Biochemist: The target is the transposable element P transposase-like GTP-binding insertion domain-containing protein from Papilionoidea, possibly just one domain of it: MDDVNKRALSILGASVEQPYILLSNREVVTIFDTPHLLKCFRNMFLKYDIKCPTNIKSNDQFGFGVAKWSHIKEFYETDNTNPNFVFAPCLKQEHLNPNTKQKMKVKLAAQVLSHSVAAGMYAKILQGELSSEVVTTANVIANMDKLFDCVNACTPDLRRGKPFSTNMTNNTPHLTHFTLMNKFFKEMTFLGCKRVPPSQEGWIWSINGIERICSQ

The starting design is a 70-residue minibinder: MSDENGLKAREFIRIAIKALRHIRKNDDKGNKLIKEILIQVIELFLDDIDPDNPELYKDLQELKDEVEKI

Structure prediction before any mutation:
Amino acid sequence: MDDVNKRALSILGASVEQPYILLSNREVVTIFDTPHLLKCFRNMFLKYDIKCPTNIKSNDQFGFGVAKWSHIKEFYETDNTNPNFVFAPCLKQEHLNPNTKQKMKVKLAAQVLSHSVAAGMYAKILQGELSSEVVTTANVIANMDKLFDCVNACTPDLRRGKPFSTNMTNNTPHLTHFTLMNKFFKEMTFLGCKRVPPSQEGWIWSINGIERICSQ
Amino acid sequence: MSDENGLKAREFIRIAIKALRHIRKNDDKGNKLIKEILIQVIELFLDDIDPDNPELYKDLQELKDEVEKI
């Protein structure tokens, strides 16, 4: 996410805490481009391990773990060489080791941070083919996949930057996940990154905006 | 609707049954992690509802009920 866009919205009175501006005495909720935020999250995950809560639903039981891109590469090797069954057949080298042009493709980010990859990683852990340490990475992937699905279900037109003025559908299960992910983004750290990346702040901002739309 | 998600769910059920045998034989800290993993994956498949496969939905729900008893 672009720092210039955040600064412009701040001049107009928007912030993470108040993710809207006032136009003609109406609230216009501001939500950043969530496909771009997903791509940026993937690109940060390529560079930095993530220290984060292991399980966002049961945070007291499992504490913090470390999600690693290398865990996805290990999954690929064990899944791709299994002659009996492949959980994530769409996963290719371009997902694992993208070049500069491939890092710009949101589709590749969505395919690696996907239901199939997460389910396969869990299966390999259960079979003893991956370490139990991989569970934190599998959880991050599953949670990001669900987050992106929840955003798409709640705000299909808002991804294009259009103002939102109508109530969406009943999204009570989506609201639970947004609350959990808001906390996740506040508690996670990209290890070795000196500043909170704009994309991490953009996720918190956009989740707050979506929650405001759904509560109105 | 693609049969691919149904095939993945059936393979997972097979793997999960083996894991449940380990839970029942080994009562340790690893059992809590295995239970969490099973519930996470079952919920992943249940969220991808397959209206053309009610038997698979039933099997996943029954598996979830068994895991929650542990």

Where does it sit?

Structural biologist: Binder helix 1 lies against the target's loop residues Phe85 and Phe87, while helix 2 runs along target His115, Ala119 and Tyr122. Both reach target Leu126. All structures and binding effects here are computed, not measured.

Biochemist: Binder Ile37, in helix 2, rests against target Tyr122, Leu126 and Val135. Does Ile37→Asn leave binding better or worse?

Structural biologist: Worse, by prediction. Asn37 keeps only Tyr122, probably because a polar amide suits this hydrophobic patch poorly.

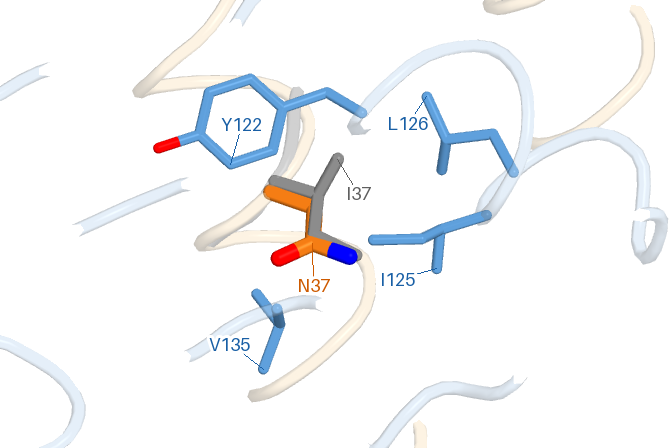
Ile37→Asn, with the old side chain gray, the new one orange, and target Tyr122, Ile125, Leu126 and Val135 blue. In every panel, a dashed line is a polar contact in that particular model; some don't hold up in repeat predictions, and the text doesn't count them.

Biochemist: In helix 1, Arg14 grazes target Gln127, and Ile15 contacts target Phe87, Leu126 and Gln127. With Arg14→Gln + Ile15→Gln, is binding up, down or flat?

Structural biologist: Far down in the prediction, with no reliable placement of the binder. Losing Ile15's nonpolar packing is a plausible cause, though the mutations come together.

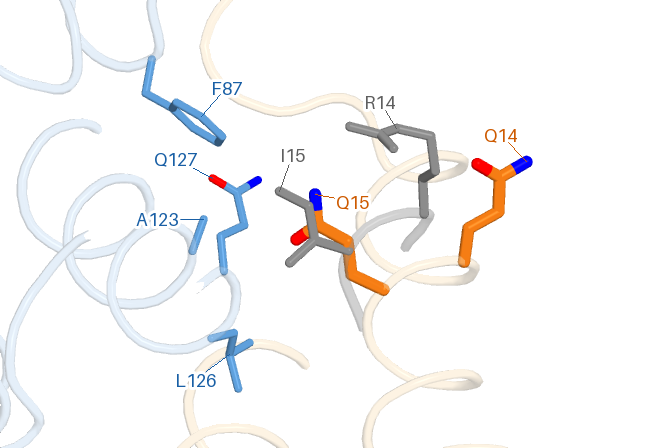
Arg14→Gln + Ile15→Gln beside target Phe87, Ala123, Leu126 and Gln127.

Biochemist: Glu11 lies against target Phe85 and Phe87, and Phe45, in helix 2, against target His115 and Ala119. How does Glu11→Asp + Phe45→Arg fare?

Structural biologist: It is predicted to fare far worse, and its bound position is uncertain. Shortening residue 11 or putting a charge at 45 could each spoil the packing.

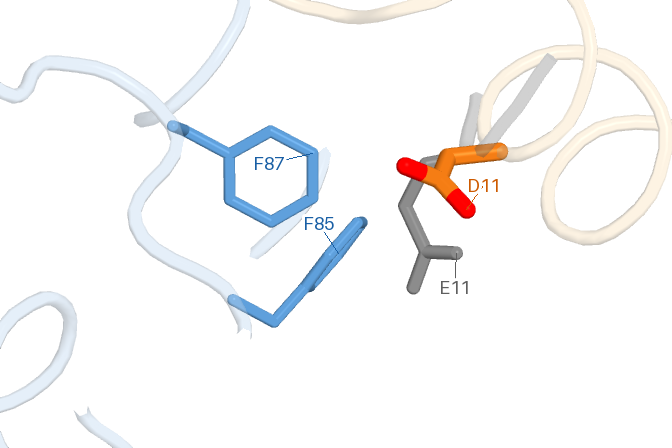
Glu11→Asp beside target Phe85 and Phe87.

Biochemist: At those same positions, is Glu11→Met + Phe45→Leu worth synthesizing for tighter binding?

Structural biologist: No, it is expected to bind worse. Met11 keeps both phenylalanines, but Leu45 only brushes target His115. Binder Phe12 trades target Leu126 for Phe87, Ala119 and Ala123, while binder Ile15 loses Phe87. Removing the ring at 45 may leave a gap, although Met11 could contribute.

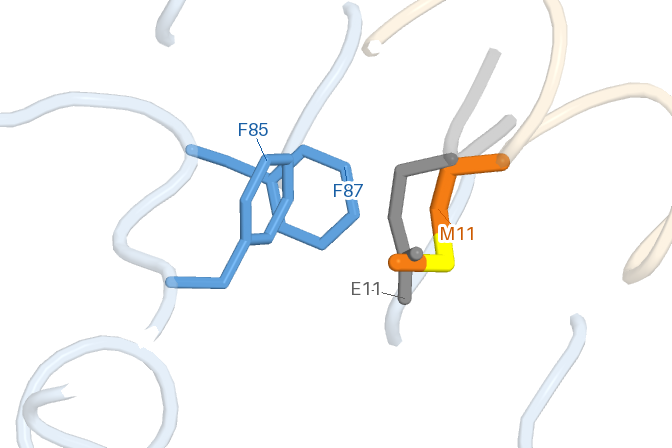
Glu11→Met with target Phe85 and Phe87.

Biochemist: Phe12, in helix 1, touches target Leu126. Is Phe12→His favourable?

Structural biologist: No, it is modelled as strongly unfavourable, with no convincing bound arrangement. The more polar ring may disturb packing at the interface or within the binder itself.

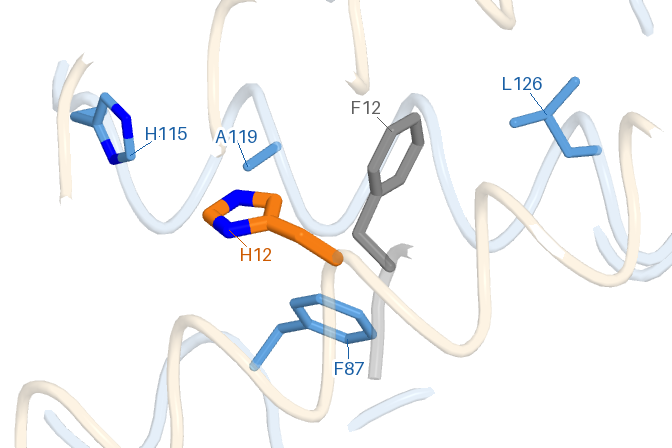
Phe12→His laid onto the earlier design's pose, with target Phe87, His115, Ala119 and Leu126.

Biochemist: Arg14 has just that glancing contact with target Gln127. True or false: Arg14→His weakens binding.

Structural biologist: False; predicted binding is about the same. His14 makes no lasting contact, suggesting a peripheral position.

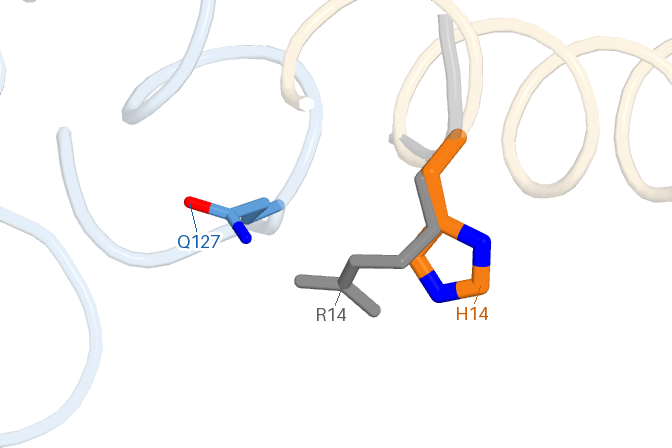
Arg14→His near target Gln127.

Biochemist: Gln40, in helix 2, leans on target Tyr122. Is Gln40→Leu better or worse?

Structural biologist: Neither; computed binding is about equal. Leu40 still meets Tyr122, though binder Glu36 loses target Phe62. Either side chain apparently covers the ring adequately.

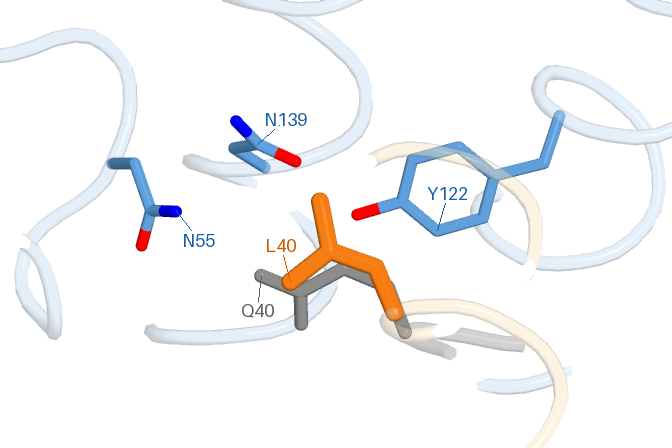
Gln40→Leu with target Asn55, Tyr122 and Asn139.

Biochemist: Ala19, in helix 1, scarcely reaches target Leu126. Up, down or flat for Ala19→Met?

Structural biologist: Flat, by prediction. Met19 settles against Leu126 and binder Lys32 gains target Phe62, but these extra contacts seem to add little. The starting design remains the parent sequence.

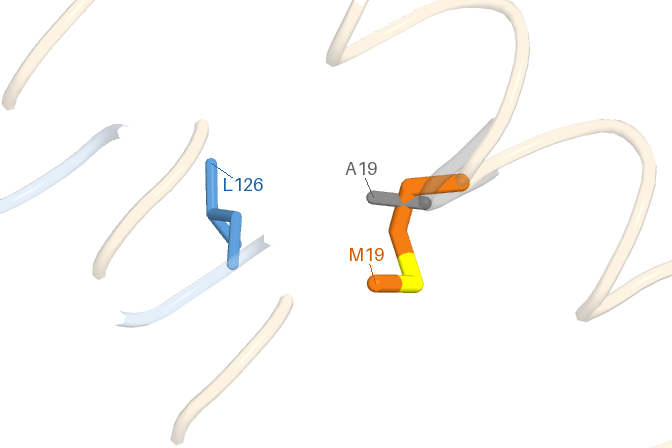
Ala19→Met beside target Leu126.

Biochemist: Lys8, in helix 1, lies across target Phe85 and Phe87, hydrogen-bonding to the Phe87 backbone and target Ser116. Gln40 touches target Tyr122. How does Lys8→Ala + Gln40→Asn fare?

Structural biologist: It fares better in the prediction and becomes the parent sequence. Ala8 keeps both rings but loses the hydrogen bonds. Asn40 keeps Tyr122 and adds a hydrogen bond to target Asn139. The shorter amide may fit better, or removing a charge beside the rings may help; neither mutation is isolated.

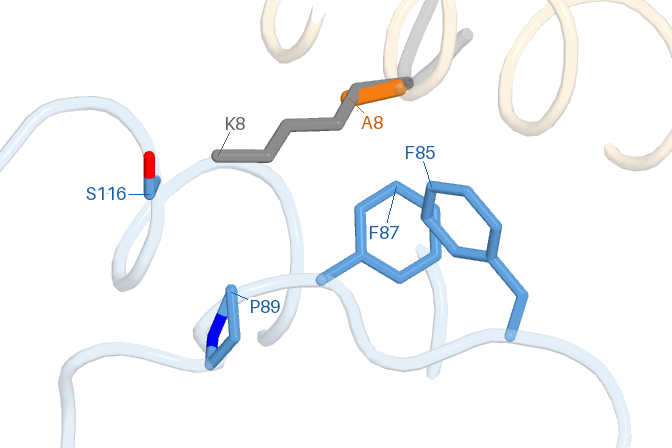
Lys8→Ala with target Phe85, Phe87, Pro89 and Ser116.

Biochemist: Leu44, in helix 2, contacts target His115, Ala118, Ala119, Tyr122 and Ala142, and its backbone hydrogen-bonds to His115. Is Leu44→Ile worth making?

Structural biologist: Likely yes: predicted binding improves, and this becomes the parent sequence. Ile44 retains only packing with His115 and Tyr122, and binder Phe12 loses target Leu126, so the contacts don't explain the gain.

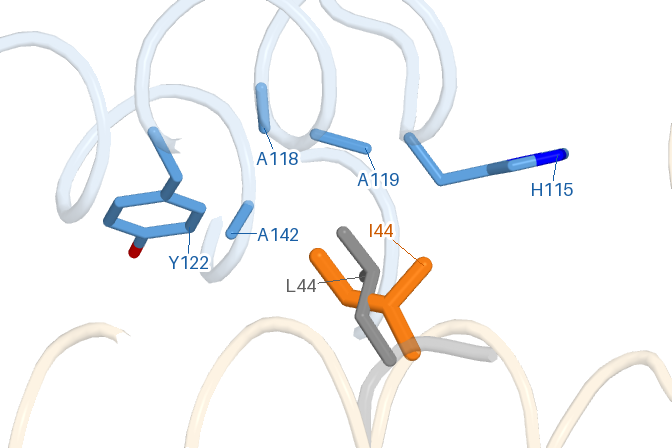
Leu44→Ile among target His115, Ala118, Ala119, Tyr122 and Ala142.

Biochemist: Asn40 now hydrogen-bonds to target Tyr122 and Asn139, and its neighbour Val41 sits against target Ala119 and Tyr122. Is Asn40→Thr + Val41→Phe favourable?

Structural biologist: No, it is predicted to be very unfavourable. Thr40 loses both bonds and only skims target Asn55, Tyr122 and Asn139. Phe41 keeps valine's partners. The lost bonds, crowding by the larger ring, or both may be responsible.

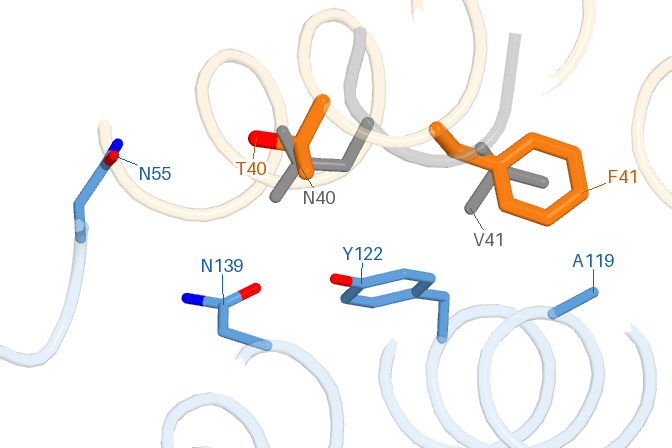
Asn40→Thr + Val41→Phe with target Asn55, Ala119, Tyr122 and Asn139.

Biochemist: Ile15 still contacts target Phe87, Leu126 and Gln127. True or false: with Ile15→Glu, the design binds less well than the parent sequence.

Structural biologist: True, far less well as modelled. Glu15 touches and hydrogen-bonds to Gln127 but loses Phe87 and Leu126. That bond probably cannot repay swapping hydrophobic packing for a charge.

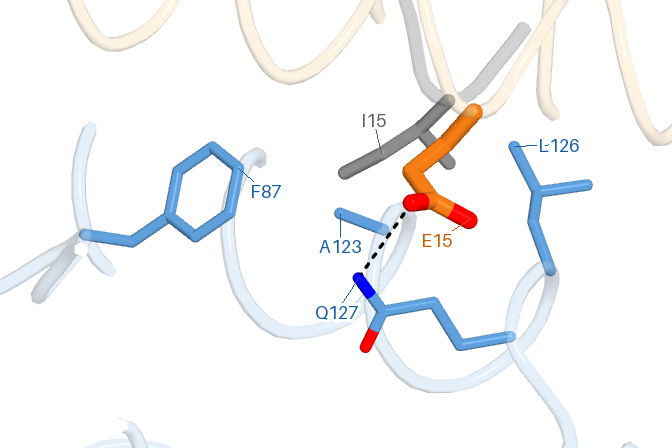
Ile15→Glu beside target Phe87, Ala123, Leu126 and Gln127.

Biochemist: Asn5, in helix 1, grazes target His115, while Asp47, in helix 2, has no stable partner in this parent sequence. Is Asn5→Glu + Asp47→Asn better or worse?

Structural biologist: Neither, by prediction. Glu5 also only grazes His115, and Asn47 stays unengaged, so charge seems to matter little at these positions.

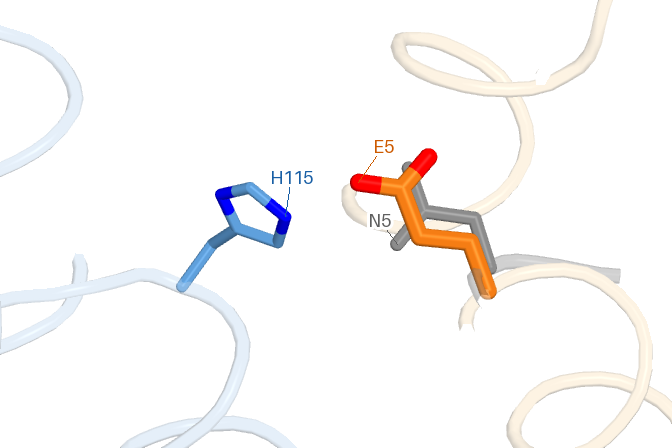
Asn5→Glu near target His115.

Biochemist: And Asp47→Glu alone, at that unengaged position: up, down or flat?

Structural biologist: Computed binding is flat. Glu47 just reaches target Lys146, probably too loosely for the opposite charges to help. Binder Phe12 regains target Leu126 without evident benefit.

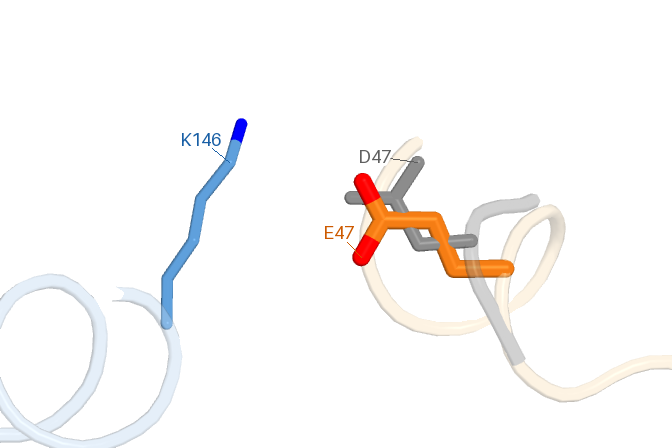
Asp47→Glu near target Lys146.

Biochemist: In helix 2, Lys32 rests on target Phe62, and Phe45 on target Ala119. How does Lys32→Arg + Phe45→Trp fare?

Structural biologist: It is expected to fare worse. Arg32 hardly reaches Phe62, Trp45 contacts target His115 and Ala119, and binder Phe12 gains target Ala123 and Leu126. The bulky indole may shift the fit, but I can't separate that from the weakened Phe62 contact.

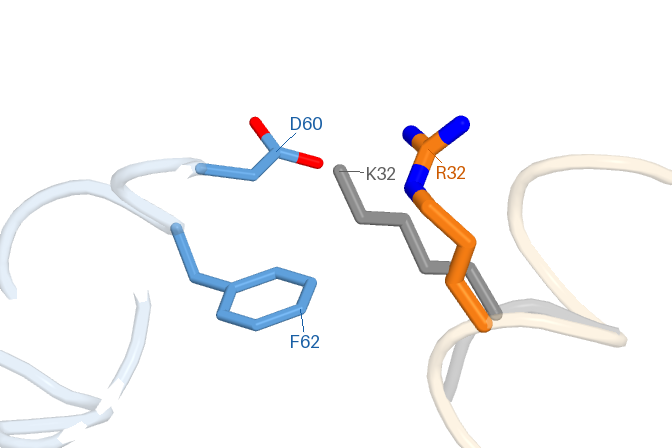
Lys32→Arg with target Asp60 and Phe62.

Biochemist: At that same contact with target Phe62, is Lys32→Ile worth synthesizing?

Structural biologist: Probably not; predicted binding is unchanged. Ile32 keeps Phe62, presumably doing the job of lysine's hydrocarbon stem.

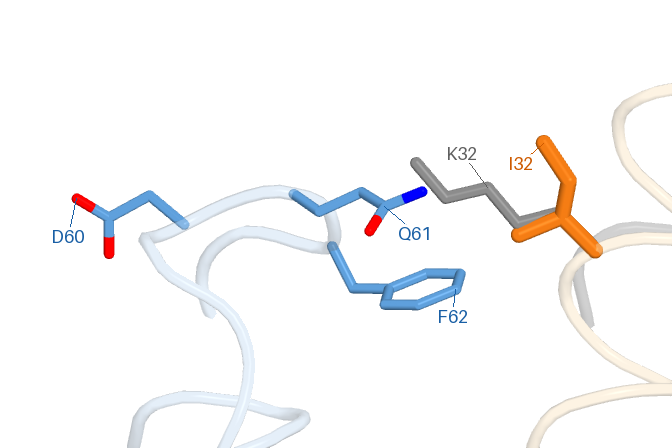
Lys32→Ile with target Asp60, Gln61 and Phe62.

Biochemist: Asn40 still has its hydrogen bonds to target Tyr122 and Asn139. Is Asn40→Trp favourable?

Structural biologist: No, it is modelled as unfavourable. Trp40 spreads over target Asn55, Tyr122, Val135 and Asn139 without those bonds. Binder Glu36 loses its hydrogen bond to Asn55 and binder Ile37 loses target Ile125, though binder Leu33 gains target Phe62. Bulk seems a poor substitute for well-placed polar contacts.

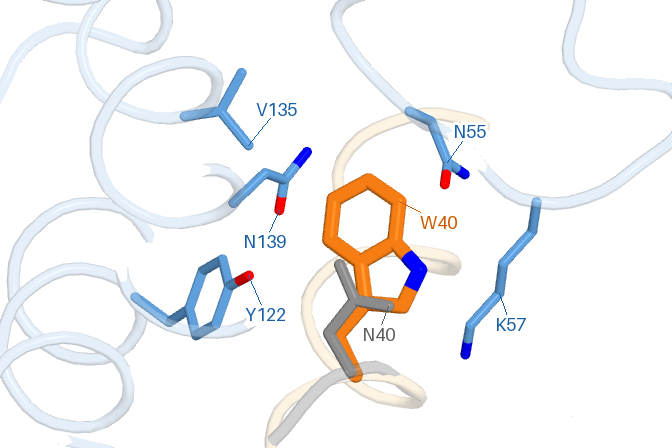
Asn40→Trp among target Asn55, Lys57, Tyr122, Val135 and Asn139.

Biochemist: Asp48, in helix 2, touches and hydrogen-bonds to target His115. True or false: Asp48→Glu weakens binding.

Structural biologist: False; it is predicted to bind better and is carried forward. Glu48 stays against His115 but loses the bond and lies near the like charges of target Asp145 and Asp149. Binder Asn5 gains a hydrogen bond to His115, which may compensate, though the contacts don't fully explain the improvement.

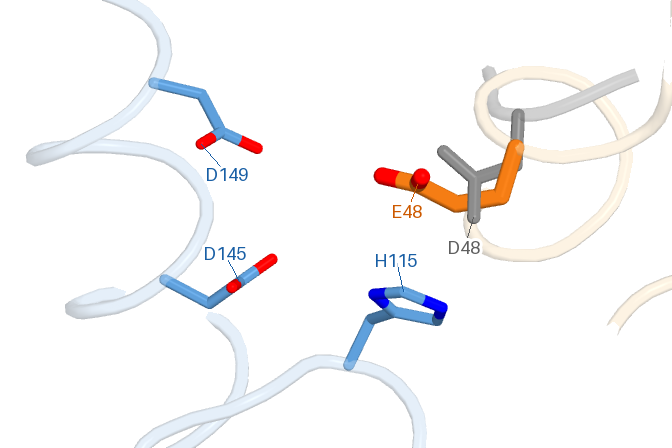
Asp48→Glu with target His115, Asp145 and Asp149.

Biochemist: Which design is best overall?

Structural biologist: The one carrying Lys8→Ala + Gln40→Asn + Leu44→Ile + Asp48→Glu. It is predicted to bind far better than the start, with a confidently modelled interface. Its sequence is: MSDENGLAAREFIRIAIKALRHIRKNDDKGNKLIKEILINVIEIFLDEIDPDNPELYKDLQELKDEVEKI

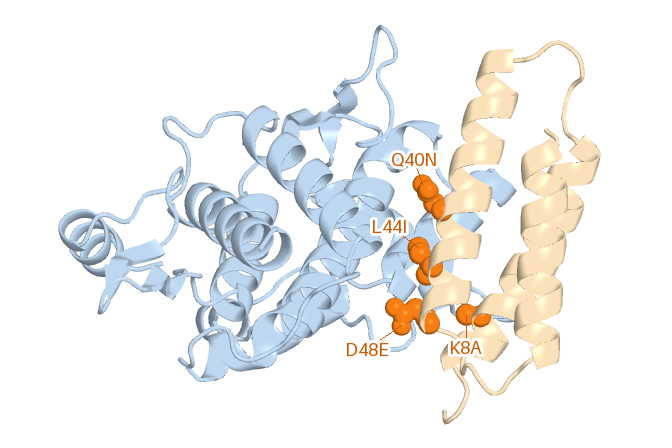
The final complex, with the target pale blue, the binder pale orange, and side chains that differ from the start as orange spheres.

Biochemist: What does this target want from a binder?

Structural biologist: The predictions favour hydrophobic packing at the centre: binder Ile15 against target Phe87 and Leu126, and binder Ile37 against target Tyr122, Leu126 and Val135, supported by binder Leu33, Leu38 and Val41. Binder Leu7, Ala8 and Glu11 cover the target's aromatic loop. Along helix 2, they favour a short amide at 40 bonding to target Tyr122 and Asn139, with isoleucine at 44 and glutamate at 48 beside target His115. They also favour keeping binder Phe12, even without a steady target contact in the final design.

They argue against polar replacements at binder positions 12, 15 and 37, and against tryptophan at 40. Val41 and Phe45 look safest left alone, although that evidence comes only from paired mutations. Positions 5, 14, 19 and 47 tolerate some change without predicted gain, as does 32 with isoleucine. Extra contacts alone are no reason to expect tighter binding.